# Side-chain substitutions in a minibinder against a metal-sensitive transcriptional regulator

The binder covers a mostly helical surface near the C-terminus of a metal-sensitive transcriptional regulator from a Chloroflexota bacterium. Much of this surface is nonpolar, bordered by arginines and aspartates. All structures and binding outcomes described here come from computation, not experiment.

Target sequence: MQVNVGTMLTAEARQDLLARLRRIEGQARGIQRMIEEERDCREVLNQLASVRVATQNVSRELVRGYLQGCLNRPDCVSDDMALNDLVDFIMRA

Starting sequence of the 90-residue minibinder: SETPKERRDRINDIKVLKELRQFAIDVAEGKGTNKQNKARLKKILKKLSPKTLRAVIQWAPSLDEPDSLTEAMQLLAAFADERTAELKAM

Predicted starting complex, target first:
């Protein structure tokens, strides 16, 4: 069974993910301006690290929402892809 | 009342949860590569009854992003102990 964002996430979770992505978009635009202004390379690298962390957090929240949505389906526990995602989630802490 | 299948699943789950606890201890102690540990965890989870695997899925979202791997494994071991006690009390 193919799983998509619209079937597995609540409207609230979807809006939170979109808000996080808009903040990441703003951070990326800020980094563009820093480069144009010839800001210190260390400052730019620190902001890039923040974007990387924020992107990783979006990924975890997406998987969290998917796993929580999976519990509403009786076939969730037999889904090999869901099992791999569960393993990845537990081990990424 | 508990059916014969439900009893078999409960007895099996107690055994597998002991394996899960030991896995968590091993990983917290730094044993195995990340790839080896993921494969081992998957094998253990596949041996659980659907009911107990669902309990793992219900529990897993309680892990926080900043938790270290060691903290996550300590929480996994605690989950395994708690679930084992619940099954033994049935």

Initially, the binder's second helix lies against target Leu83, Leu86, Val87, Ile90 and Met91, and its Lys38 and Lys42 form salt bridges with target Asp88 and Asp80, respectively. The third helix covers target Gln68, Leu71, Val77 and Phe89, while the following loop reaches target Arg60 and Arg64. Each variant is made from, and compared with, the working design, meaning the best one so far.

## Gln58→Lys/Pro61→Val

Gln58→Lys/Pro61→Val, in the third helix, is predicted to boost binding. Lys58 rests on target Leu71, as the glutamine does. Val61 keeps the backbone hydrogen bond to target Arg64 and the contact with Gln68, and adds packing against Arg64 and Leu67. Binder Glu65 also gains a salt bridge to target Arg64. The valine's added packing is a plausible cause, although neither substitution is tested alone. Both enter the working design.

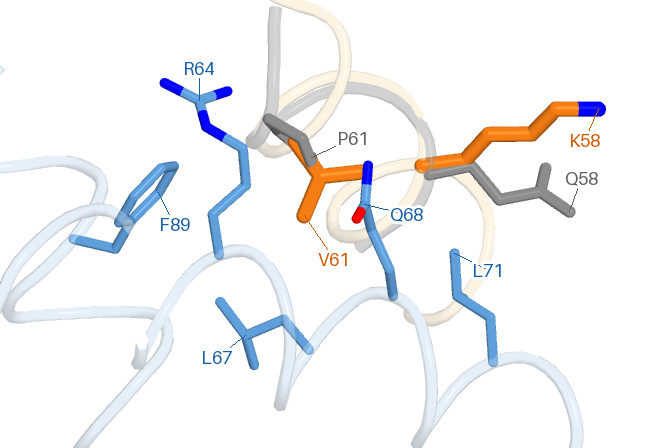
Pro61→Val and Gln58→Lys near target Arg64, Leu67, Gln68 and Leu71, with old side chains gray, new ones orange and target residues blue. The close-ups each come from a single predicted structure, whose polar contacts are dashed; a bond that most other predictions lack is treated as absent in the text.

## Val56→Tyr/Val61→Leu

The variant Val56→Tyr/Val61→Leu scores far below the working design. Tyr56 meets target Leu86, which the valine only grazes, and Leu61 extends to target Leu71 and Phe89. Meanwhile, binder Leu41 loses target Ile90 and binder Lys42 loses target Val87. Extra bulk on the third helix may disturb the seating of the second.

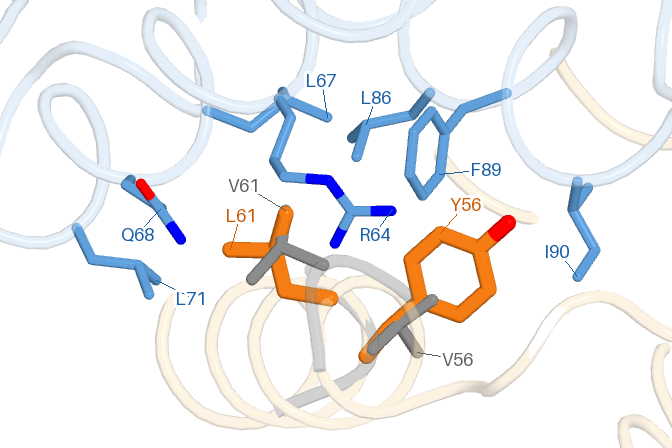
Val61→Leu and Val56→Tyr with target Leu67, Leu71, Leu86 and Phe89.

## Val27→Tyr/Leu63→Trp

Val27→Tyr/Leu63→Trp is predicted to leave binding about the same and is not adopted. From the first helix, Tyr27 turns a marginal contact with target Met91 into packing and a hydrogen bond to its backbone. Binder Leu69 loses that same methionine, perhaps offsetting the gain. In the loop, Trp63 retains the main-chain hydrogen bond to target Arg64.

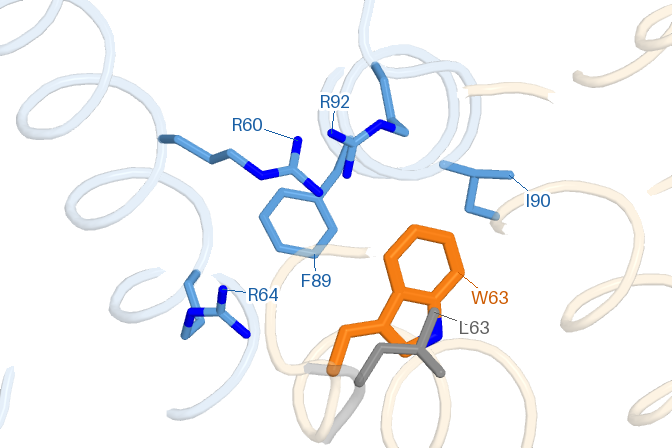
Leu63→Trp beside target Arg60, Arg64, Phe89 and Ile90.

## Leu45→Met/Ala60→Asn

Together, Leu45→Met/Ala60→Asn are predicted to diminish binding. Met45, in the second helix, keeps target Leu83 but gives up Leu86. Asn60 touches target Phe89 just as alanine does, while neighboring binder Trp59 loses target Ile90. Either the thinner packing or a polar amide with no hydrogen bond to the target could be responsible.

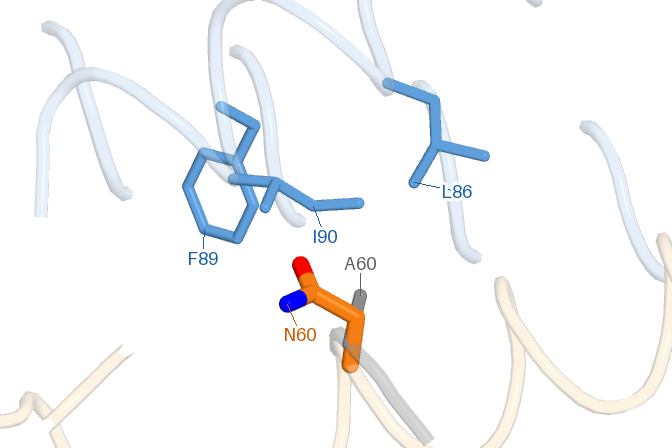
Ala60→Asn with target Leu86, Phe89 and Ile90.

## Val61→Met/Leu76→Glu

Val61→Met/Leu76→Glu is predicted to destabilize the complex severely. Met61 reaches target Leu71 but no longer packs against Arg64, though the backbone hydrogen bond survives. Position 76, in the binder's fourth helix, only brushes target Ile90 with either residue. These modest changes do not explain so large a loss; a flexible methionine may fit poorly, or the glutamate may unsettle the binder's own fold.

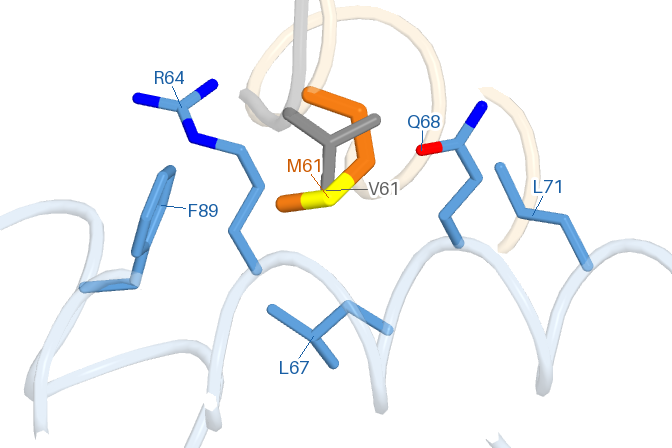
Val61→Met among target Arg64, Leu67, Gln68 and Leu71.

## Glu65→Leu/Pro66→Asp

The loop variant Glu65→Leu/Pro66→Asp scores about level with the working design, which is retained. Glu65 forms salt bridges with target Arg60 and Arg64 but also lies near the like-charged target Glu61. Leu65 instead packs against target Arg60 and Glu61 and makes a backbone hydrogen bond to the former. Asp66 loses the proline's contact with target Ala93. Lost attraction and relieved repulsion may roughly cancel.

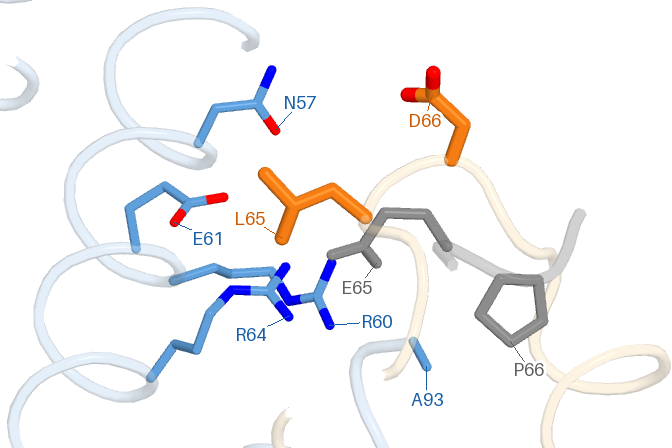
Glu65→Leu and Pro66→Asp with target Arg60, Glu61, Arg64 and Ala93.

## Lys46→Ala/Leu63→Ser

Lys46→Ala/Leu63→Ser is predicted to be harmless, but offers no gain and is left behind. Shortening residue 46 in the second helix nearly removes its contact with target Leu83, and Ser63 lacks the backbone hydrogen bond to target Arg64. Neither interaction appears essential here.

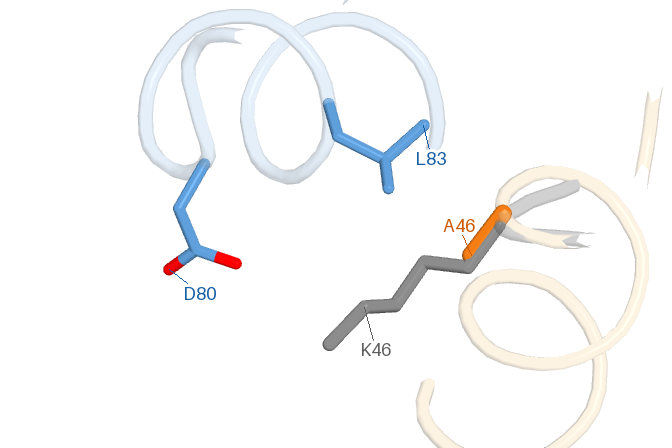
Lys46→Ala next to target Asp80 and Leu83.

## Lys38→Ile/Ala60→Glu

With Lys38→Ile/Ala60→Glu, predicted binding is essentially unchanged, and the working design stands. Ile38 stays against target Val87 and Met91 but cannot form the salt bridge to Asp88. Glu60 spans target Leu86, Phe89 and Ile90, whereas alanine reaches only Phe89. The longer side chain may compensate for the missing ion pair, or both changes may matter little.

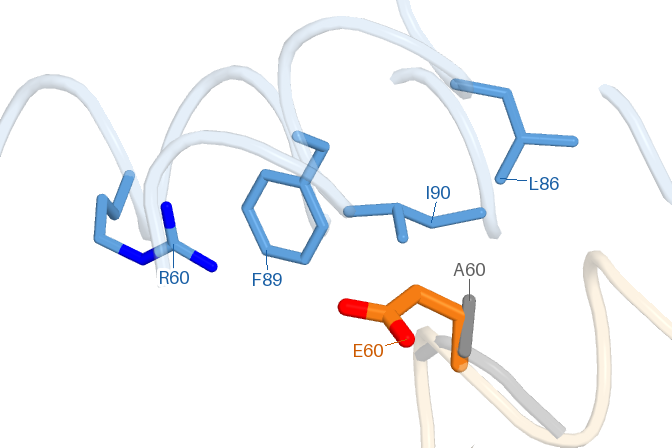
Ala60→Glu with target Arg60, Leu86, Phe89 and Ile90.

## Ile57→Tyr/Ala60→Arg

Ile57→Tyr/Ala60→Arg is predicted to stabilize the complex. Tyr57 preserves the isoleucine's contacts with target Leu67, Leu71 and Leu86, and additionally packs against Val77 and hydrogen-bonds to its backbone. Binder Arg60 extends beyond the alanine's contact with target Phe89 to Leu86 and Ile90, and bonds to the Phe89 backbone.

Both new residues combine a body suited to nonpolar packing with a polar tip able to engage the main chain. This seems to outweigh the closeness of binder Arg60 to the positive target Arg64, and the loss of binder Arg54's hydrogen bond to target Arg73. The pair is carried forward.

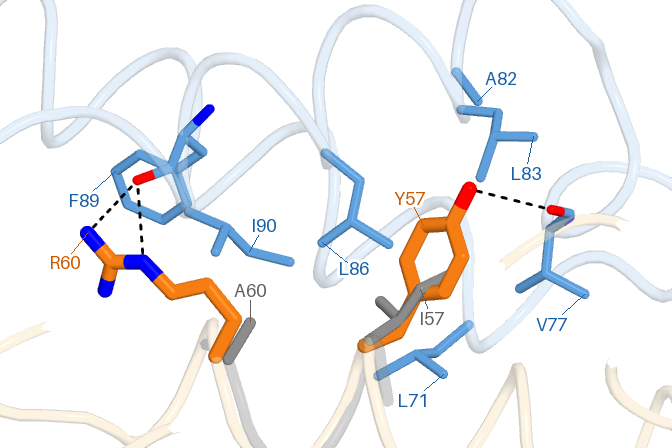
Ile57→Tyr and Ala60→Arg with target Leu71, Val77, Leu86, Phe89 and Ile90.

## Arg60→Leu/Leu63→Phe

Arg60→Leu/Leu63→Phe is far inferior by the score to the updated working design. Leu60 touches target Leu67 and Ile90 but forfeits Leu86 and Phe89, including the hydrogen bond. Target Arg64 loses both its backbone bond with binder residue 63 and its salt bridge with binder Glu65. Added hydrophobicity apparently cannot replace these polar links.

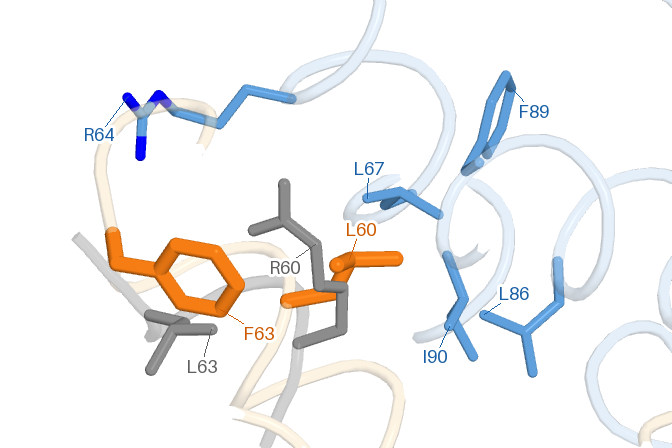
Arg60→Leu and Leu63→Phe near target Arg64, Leu67, Phe89 and Ile90.

## Val61→Pro/Leu63→Gln

The combination Val61→Pro/Leu63→Gln is predicted to diminish binding sharply. The restored proline contacts target Arg64 and Leu67 but not Gln68, and Gln63 makes no lasting contact with the target. Binder Tyr57 also loses its hydrogen bond to target Val77. Proline constrains the backbone and lacks an amide hydrogen, so it may shift this part of the helix, though the glutamine could contribute.

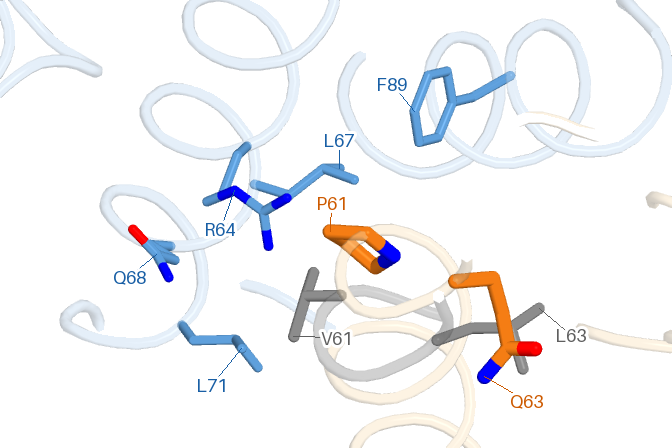
Val61→Pro and Leu63→Gln with target Arg64, Leu67 and Gln68.

## Leu41→Val/Val61→Trp

Leu41→Val/Val61→Trp is predicted to be very harmful. Leu41 spans target Val87, Ile90 and Met91, but the shorter valine reaches only Val87. Trp61 leans on target Arg64 and Gln68, without the former backbone hydrogen bond or Leu67 contact, and binder Arg60 loses its bond to target Phe89. One site is plausibly underfilled and the other crowded.

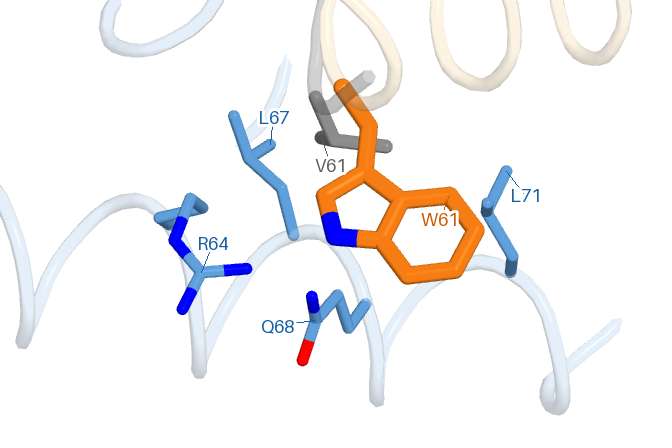
Val61→Trp beside target Arg64, Leu67, Gln68 and Leu71.

## Val61→Glu/Ser68→Trp

Introducing Val61→Glu/Ser68→Trp gives a variant that scores far below the working design. Glu61 forms a salt bridge with target Arg64, but the backbone hydrogen bond and the packing against target Leu67 and Gln68 disappear. In the loop, Ser68 skims target Ala93, whereas Trp68 finds no stable partner on the target. An ion pair seems a poor exchange for the valine's close fit.

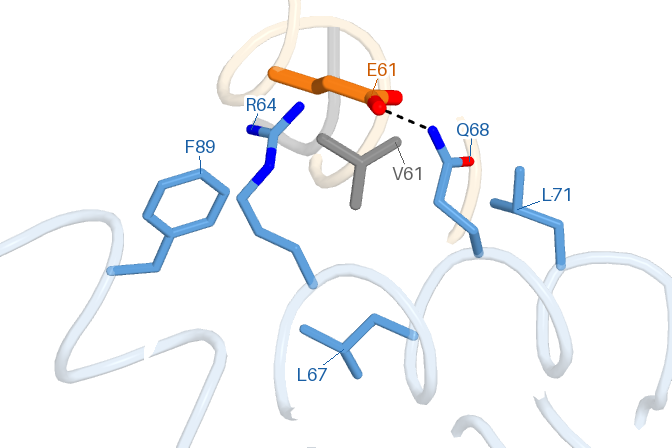
Val61→Glu with target Arg64, Leu67 and Gln68.

## Trp59→Phe/Arg60→Trp

Trp59→Phe/Arg60→Trp is predicted to destabilize the complex. The smaller ring of Phe59 no longer holds target Ile90. Trp60 touches only that isoleucine, giving up the arginine's interactions with target Leu86 and Phe89, and binder Tyr57 disengages from target Val77. The loss of backbone hydrogen bonds at Phe89 and Val77 may account for part of the decline.

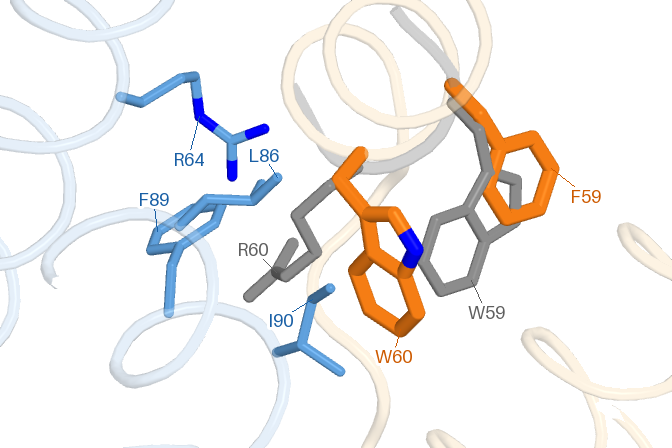
Arg60→Trp and Trp59→Phe with target Arg64, Leu86, Phe89 and Ile90.

## Lys42→Asn/Arg60→Tyr

By the score, Lys42→Asn/Arg60→Tyr is inferior to the working design. Asn42 keeps the hydrogen bond to target Asn84 but loses the Asp80 salt bridge and the contacts with Leu83 and Val87. Tyr60 lies against target Arg64, Leu67, Leu86 and Ile90 yet misses Phe89, and binder Tyr57 again loses its bond to target Val77. Broad aromatic contact does not appear to repay these combined losses.

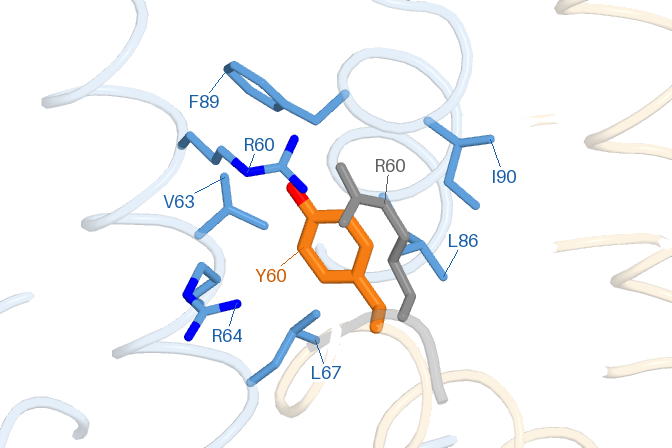
Arg60→Tyr among target Arg64, Leu67, Leu86, Phe89 and Ile90.

## Tyr57→Ile/Ala72→Val

Tyr57→Ile/Ala72→Val is predicted to be harmful. Ile57 still meets target Leu67, Leu71 and Leu86, but neither packs against nor bonds to Val77. Binder residue 72, in the fourth helix, remains at the fringe of target Ile90 and Arg92. This suggests that the tyrosine makes its own contribution, although an effect of Val72 cannot be excluded.

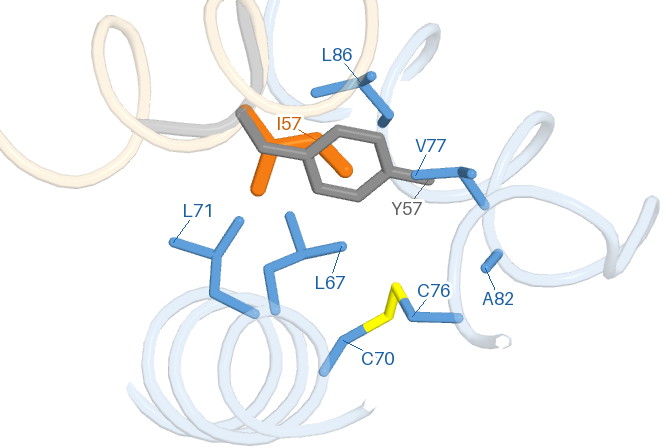
Tyr57→Ile with target Leu67, Leu71, Val77 and Leu86.

## The resulting design and the target's preferences

The best design overall carries Ile57→Tyr/Gln58→Lys/Ala60→Arg/Pro61→Val. It scores far above the starting design, and its interface is predicted with confidence.

Final sequence: SETPKERRDRINDIKVLKELRQFAIDVAEGKGTNKQNKARLKKILKKLSPKTLRAVYKWRVSLDEPDSLTEAMQLLAAFADERTAELKAM

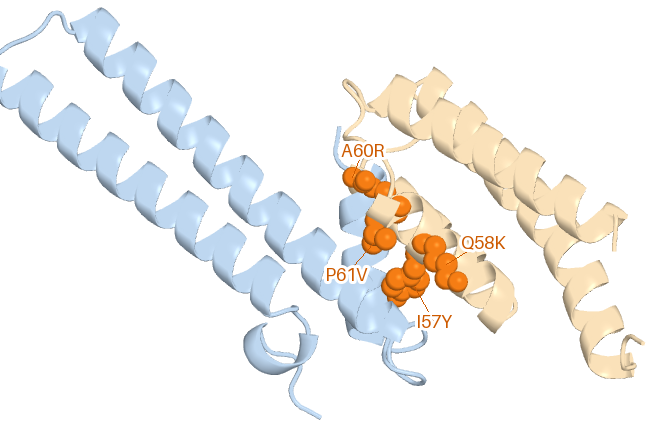
The final complex, with the target pale blue, the binder pale orange and side chains that differ from the start as orange spheres.

Because the substitutions come in pairs, preferences at single positions remain inferences. On the binder's third helix, the predictions favor side chains that cover nonpolar surface while hydrogen-bonding to the target backbone: tyrosine at 57 for target Val77, and arginine at 60 for target Phe89. At binder position 61 they favor a compact valine against target Leu67 and Gln68. On the second helix, they support keeping Leu41 and Leu45 against the hydrophobic face and Lys42 paired with target Asp80.

Binder positions 38, 46, 65 and 66 appear more tolerant, and 63 accepts tryptophan or serine. The predictions argue against larger, charged or proline residues at 61, against leucine or aromatic rings in place of the arginine at 60, and against adding nonpolar contact at the cost of hydrogen bonds to the target's backbone.